Binder swaps against an MmpS family transport accessory protein

The target is an MmpS family transport accessory protein from Micromonospora, possibly a single domain of it.

Target sequence: MTVVYEVTGSGEADIAYFDAESDLIHVDSAKLPWRTTIRTNGASRVRLEADWVDMEYDGLLECTVTISGTGTPVVLKERSYGSIWCAPE

Starting binder: LLEKINEAYRAYLAYRKTRDPRELLERLRVAEEALEAAGLEEIADLIDRAYRVFEDIESERDRNQFFFAYMREAYRALKELEAQ

In silico complex, binder last:
């Protein structure tokens, strides 16, 4: 199973995501756009969070989580001001 | 005044990592009191609303989104006043 985490928008964001072992990984002040790919056995948690590091940024943050390799691909996408969260409900 | 709002936002970012809101809540009250002392009641109300997000909203996702909206609105309002 492959999970692709993406965050787009202007500026920089603090990012948190679950890795293949369900550990929550923090990336501080990531320059956007940002992307990483996780290869997992399918049992790991899936969640992507981002918060702008500065209230001066404008526009929208967008997160995208693409899960593939276990049948029909799943794409989760959200847009929000300043703080976003992409996860299966 | 702007610096106090920025300090509260940085405390929010720390809270996102530690899940401990105590410093954030303290910084929000300090900022609110300073804004009230300066006569900026409407901006102080926005900070109070940001604080109340942690009392009133159970969903972590919703809390984070509403918190940013109130803080950003307060930040922008104060910046506009200082630019005049």
């Amino acid at each position: 199973m492959t999970v692709v985490y993406e965050v787009t928008g202007s500026g920089e964001a603090d990012i948190a995501y679950f890795d293949a072992e369900s550990d929550l990984i923090h990336v501080d002040s990531a320059k956007l756009p940002w992307r990483t790919t996780i290869r997992t056995n399918g049992a790991s948690r899936v969640r992507l969070e981002a918060d702008w590091v500065d209230m001066e940024y404008d526009g929208l943050l967008e997160c995208t989580v693409t899960i593939s390799g276990t049948g029909t691909p799943v794409v989760l996408k959200e847009r929000s001001y300043g703080s976003i969260w992409c996860a299966p409900e | 005044l702007l610096e106090k709002i920025n300090e509260a936002y940085r405390a929010y970012l720390a809270y996102r990592k530690t899940r401990d809101p105590r410093e954030l809540l303290e910084r929000l009250r300090v900022a609110e009191e300073a804004l009230e002392a300066a006569g900026l009641e409407e901006i102080a109300d926005l900070i109070d609303r940001a604080y109340r997000v942690f009392e009133d909203i159970e969903s972590e996702r919703d809390r984070n989104q509403f918190f940013f909206a109130y803080m950003r609105e307060a930040y922008r309002a104060l910046k506009e006043l200082e630019a005049q």

All structures and effects on binding here are computed, not measured.

The first step combines R16E and R61L, and the variant is predicted to be a badly compromised binder. In the incumbent, our best design so far, R16 on helix 1 forms salt bridges with target E49 and D51, while R61 on helix 4 pairs with target E78 and lies against W85. The variant has no reliable pose. Glutamate facing two carboxylates should be repelled, and leucine cannot form a salt bridge, so either could be responsible.

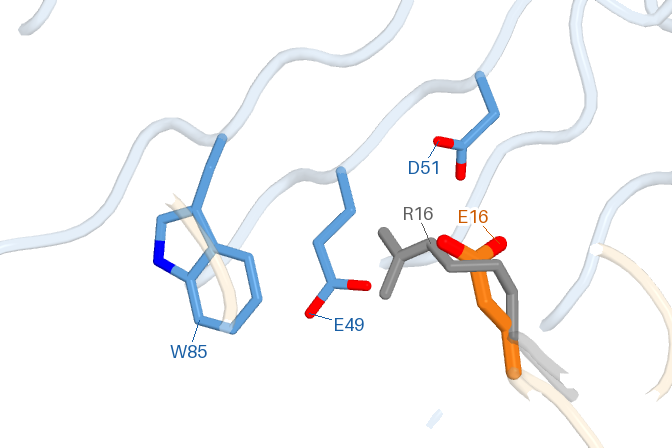
R16E on the earlier pose near target E49, D51 and W85, with the old side chain gray, the new one orange and target residues blue. Only one of the repeated predictions is pictured each time, with dashes for its possible hydrogen bonds; the text follows the consensus of the predictions, so the two can differ.

With L13I and R61N, the complex is expected to be far less stable, again with no dependable pose. Binder L13 normally rests on target V53, and a beta-branched isoleucine may fit this helical site less well. Losing R61 is common to both steps, which makes its charge and reach suspects without proving the case.

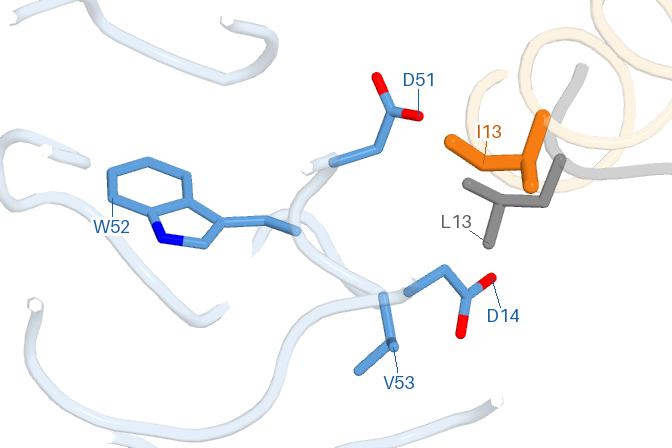
L13I beside target D14, D51, W52 and V53.

For Y9F with R72W, the predicted verdict is no real change. Binder F9 lacks the hydroxyl that bonded to the target's W52 backbone, but stays against V53 and M55 and adds D54. On helix 4, R72 bonded to the backbone of target M55 and Y57 and paired with D58; tryptophan instead packs against M55 and Y81 and hydrogen-bonds to the latter. Aromatic packing may offset the lost polar contacts, but we keep the incumbent.

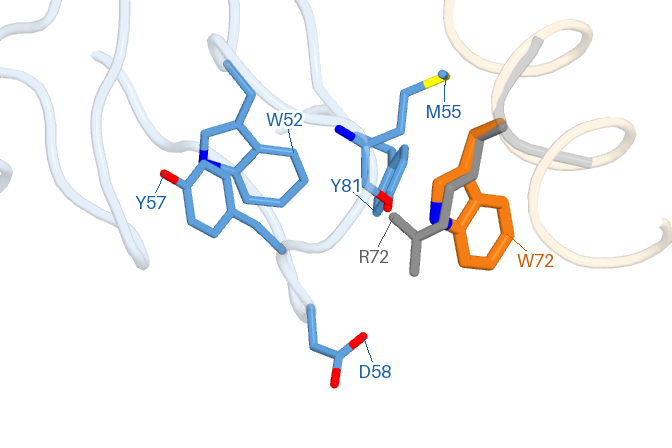
R72W among target W52, M55, Y57, D58 and Y81.

The I57V and F68H variant is modelled as equivalent to the incumbent. Binder position 57, in a loop, makes no lasting contact either way. F68 covered target W52, M55, Y81 and G82, whereas histidine sits against G82 and S83 and bonds to the G82 backbone. Binder I5 also gains contact with target M55, so the large hydrophobic ring looks replaceable.

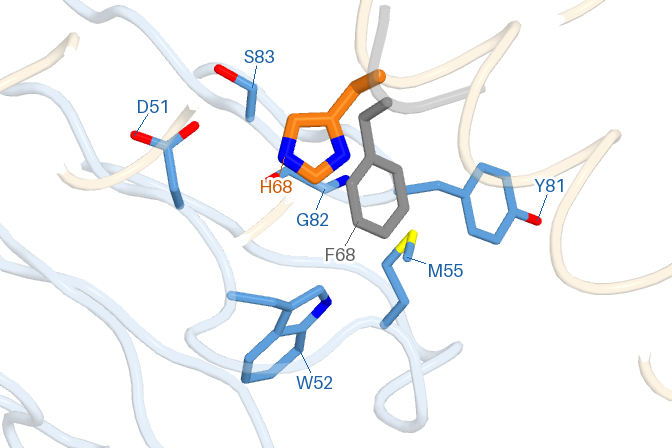
F68H with target D51, W52, M55, Y81, G82 and S83.

If the binder acquires F68K and R72F, the complex is predicted to be less stable. Binder F72 takes over target W52, M55 and Y81, giving up arginine's polar contacts. K68 turns to target D51 and S83, forming a salt bridge with D51, while binder R16 loses its packing there. The two cations may be crowding one aspartate, though neither swap is isolated.

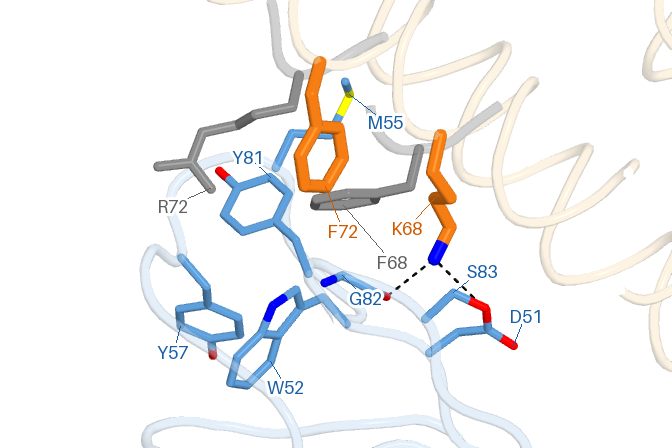
R72F and F68K against target D51, W52, M55, Y57, Y81, G82 and S83.

R16H with R76K comes out neutral in the prediction. Histidine gives up the bridges to target E49 and D51 and lies against W85, while binder position 76 goes from grazing target D58 to no stable contact. The pose shifts: binder Y9 gains contacts with target W52, D54 and G82, and binder Y12, L13 and K17 each lose one. This rearrangement may compensate for the missing charge.

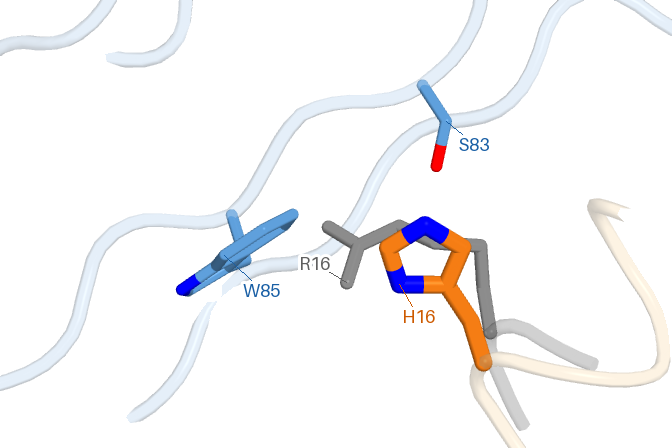
R16H near target S83 and W85, with the old binder laid onto the new pose.

Combining R16G and Q65M gives a predicted binder that is much poorer, and it cannot be placed with confidence. Binder Q65 only brushed target S80 and S83, so I suspect the glycine. It removes both salt bridges, offers no ring for packing as histidine did, and tends to loosen a helix.

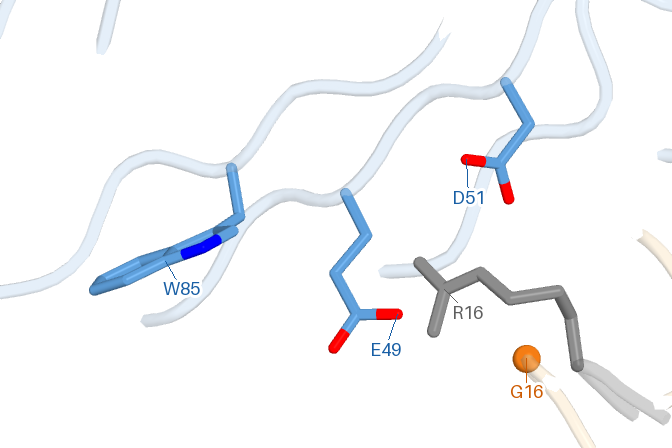
R16G near target E49, D51 and W85.

After E73A and E82L, the complex should be about as stable as before, according to the prediction. Neither helix 4 position holds a contact with the target before or after, which probably explains the indifference.

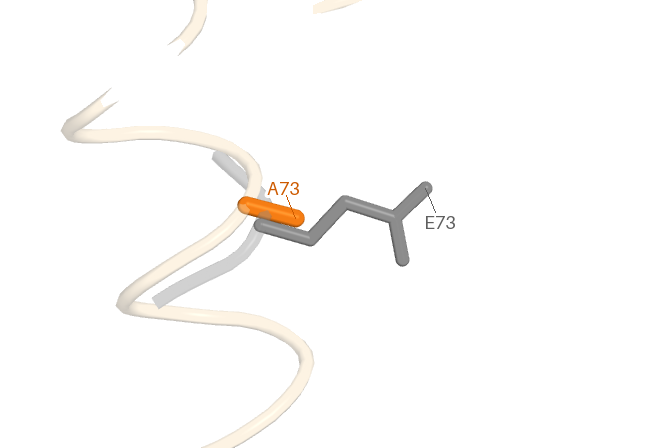
E73A, with no target residue close enough to draw.

The computed verdict on Y9L with Q65N is detrimental. Binder L9 keeps target M55 but loses V53 and the W52 backbone bond, while N65 gains a hydrogen bond to target S80. The pose shifts, costing binder Y12 its bond to target D51 and moving R16 away from target E49 toward the like-charged R47. Since phenylalanine was tolerated at 9, the ring may matter more than the hydroxyl.

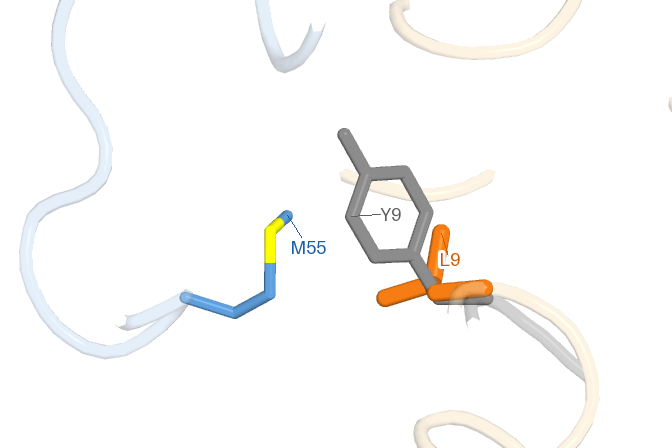
Y9L beside target M55, with the old binder laid onto the new pose.

The variant carrying N6R and R16K is predicted to bind better, and it becomes the incumbent. Binder K16 retains both bridges to target E49 and D51, without arginine's packing on D51. R6 only skims target M55 and E56, and binder Q65 settles against target S83. Lysine may suit the acidic pair, and added positive charge may suit this acidic face, but the contacts do not clearly explain the gain.

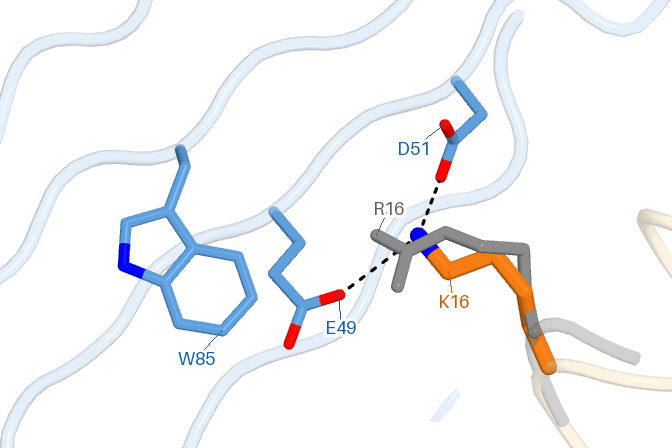
R16K with target E49, D51 and W85.

Adding F68G and Y75F is expected to destabilize the complex greatly. Binder G68 loses all of phenylalanine's contacts, leaving the target patch around W52 and Y81 without that cover and perhaps weakening helix 4. F75 still lies against target M55 and E56 but cannot hydrogen-bond to E56. Both losses could contribute.

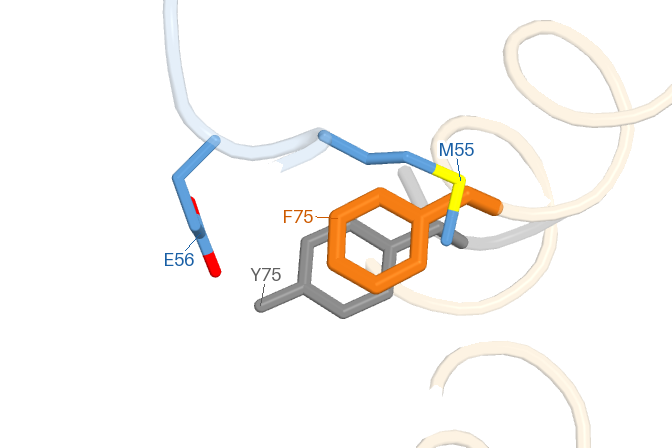
Y75F against target M55 and E56.

R63K with N64S is unfavorable in the prediction. Binder position 63 stays clear of the target. N64 lightly touched target E49, D51, S83 and W85, while the shorter serine reaches only D51 and S83, and binder Q65 loses its packing on S83. These small changes explain the drop poorly.

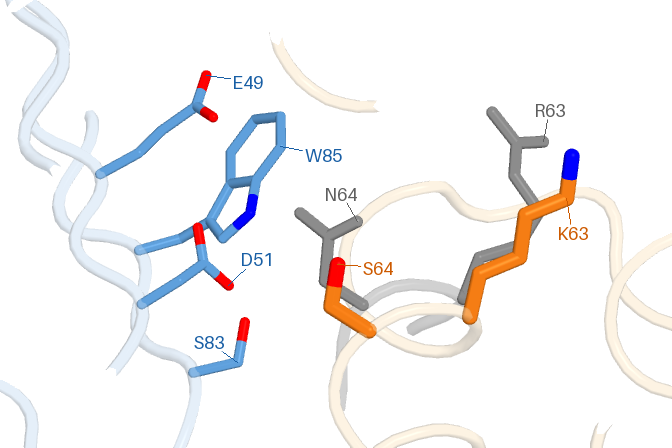
N64S and R63K near target E49, D51, S83 and W85.

The I5V and K17L variant is modelled as a severely weakened binder, with no trustworthy pose. Binder I5 made only glancing contact with target M55, whereas K17 lay against target H26 and paired with D28. Leucine cannot answer that carboxylate, making it the likelier cause.

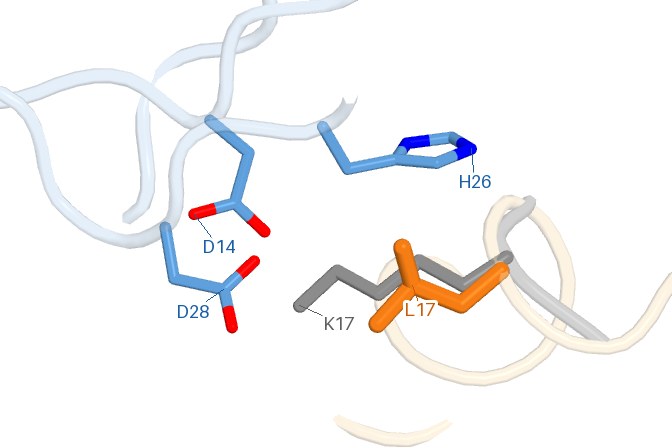
K17L on the earlier pose, near target D14, H26 and D28.

With R72Q and K79R, the modelled complex is less stable. Binder R79 preserves the salt bridge to target E56. Q72 bonds to the backbone of target M55 and Y57 but loses the bridge to D58. Unlike tryptophan, it offers no aromatic surface in exchange, which may account for the decline.

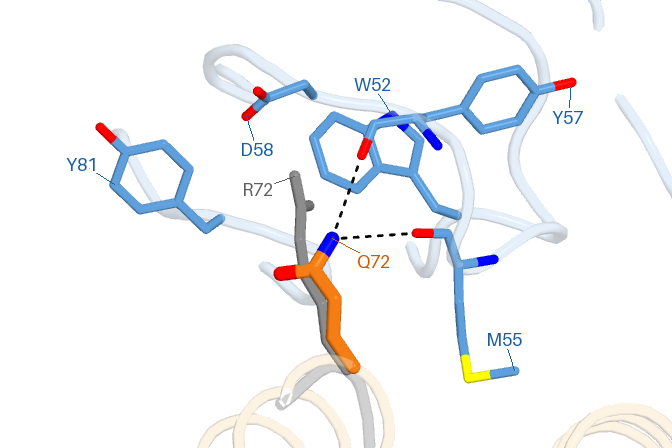
R72Q among target W52, M55, Y57, D58 and Y81.

For E60W with M71W, the prediction is strongly detrimental, and no convincing pose emerges. Binder E60 rested on target W85, uncomfortably near E49, and M71 just touched target M55. Removing the like charge ought to help, so perhaps one or both indoles are too bulky.

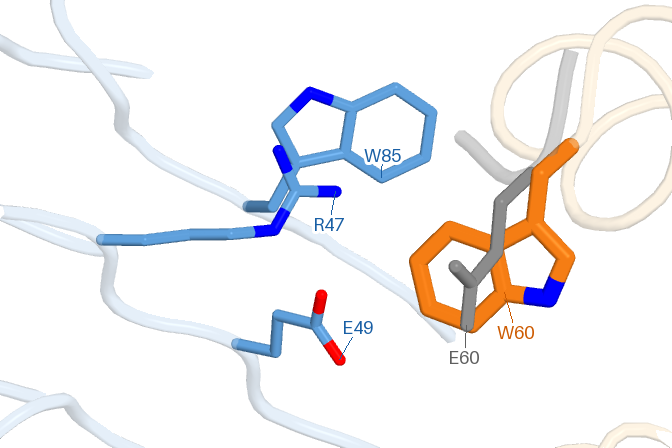
E60W near target R47, E49 and W85.

The F68A and R72F variant is a predicted improvement and takes over as incumbent. Binder A68 touches only target G82, while F72, one helical turn along, covers W52, M55 and Y81 in place of the old F68. Binder Y9 now packs against target W52 and Y12 against D51, and R76 engages D58, the former partner of R72. F72 fared worse alongside K68, suggesting that it benefits from a small neighbor, although that variant also lacked N6R and R16K.

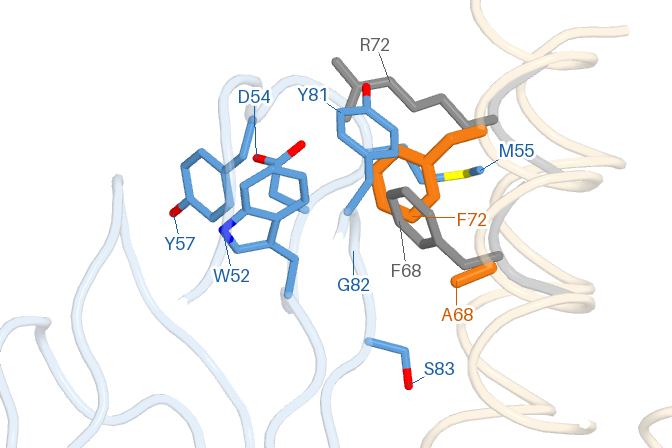
R72F and F68A with target W52, D54, M55, Y57, Y81, G82 and S83.

Introducing K17R and R76L lowers the predicted stability of the complex. Binder R17 keeps target H26 and D28 and adds a bridge to D14. L76 merely packs against target Y81, losing arginine's salt bridge to D58 and hydrogen bonds to Y81 and the Y57 backbone. That lost network is the more plausible cause; position 76 had little to lose when lysine was tolerated there.

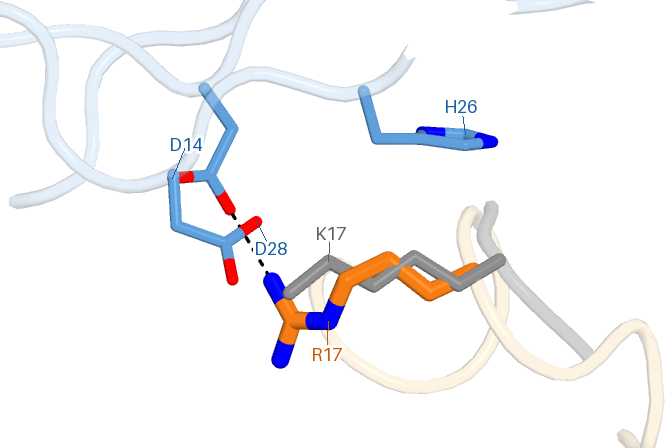
K17R with target D14, H26 and D28.

K17P with E60H draws a heavily unfavorable computed verdict. Binder P17 loses target H26 and D28, and proline may distort helix 1. H60 keeps the packing on target W85 and removes the like charge near E49, so the proline looks the more likely culprit.

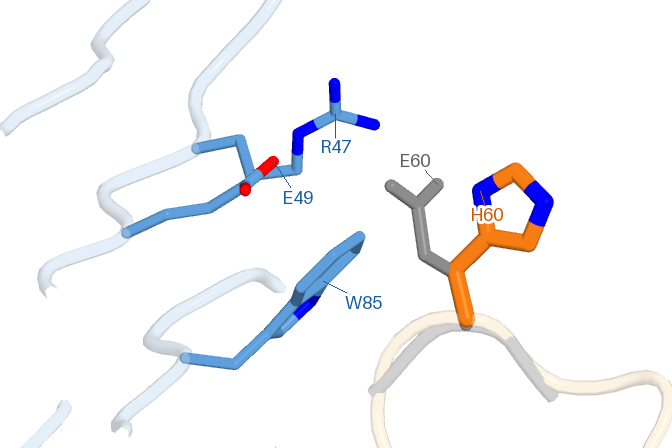
E60H near target R47, E49 and W85.

The best design overall carries N6R, R16K, F68A and R72F. It is predicted to bind far better than the start, with a confidently modelled interface.

Final binder: LLEKIREAYRAYLAYKKTRDPRELLERLRVAEEALEAAGLEEIADLIDRAYRVFEDIESERDRNQFFAAYMFEAYRALKELEAQ

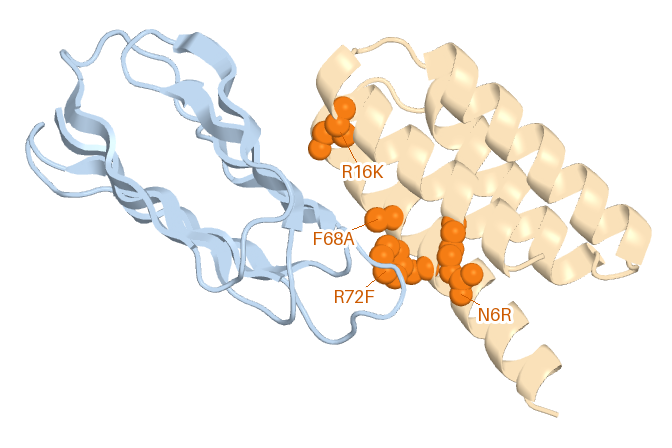
The final complex, with the target pale blue, the binder pale orange and side chains that differ from the start as orange spheres.

The predictions favor a binder that covers the target's W52, M55 and Y81 with aromatic rings and meets the surrounding acids with positive charges. On helix 1, that means a ring at 9, leucine at 13 against target V53, and Y12 bonding to target D51. Lysine at 16 serves target E49 and D51, and lysine at 17 serves H26 and D28. On helix 4, the favored arrangement is alanine at 68 with phenylalanine at 72, supported by R61 against target W85, R76 at target D58, and Y75 and K79 at target E56.

The predictions argue against an acid at 16, glycine or proline at interface positions in the helices, and uncharged replacements for K17, R61 or, once F72 is present, R76. Lysine at 68 beside F72 and tryptophans at 60 and 71 also fare badly. Because every step changed two residues, these preferences for individual positions remain inferences.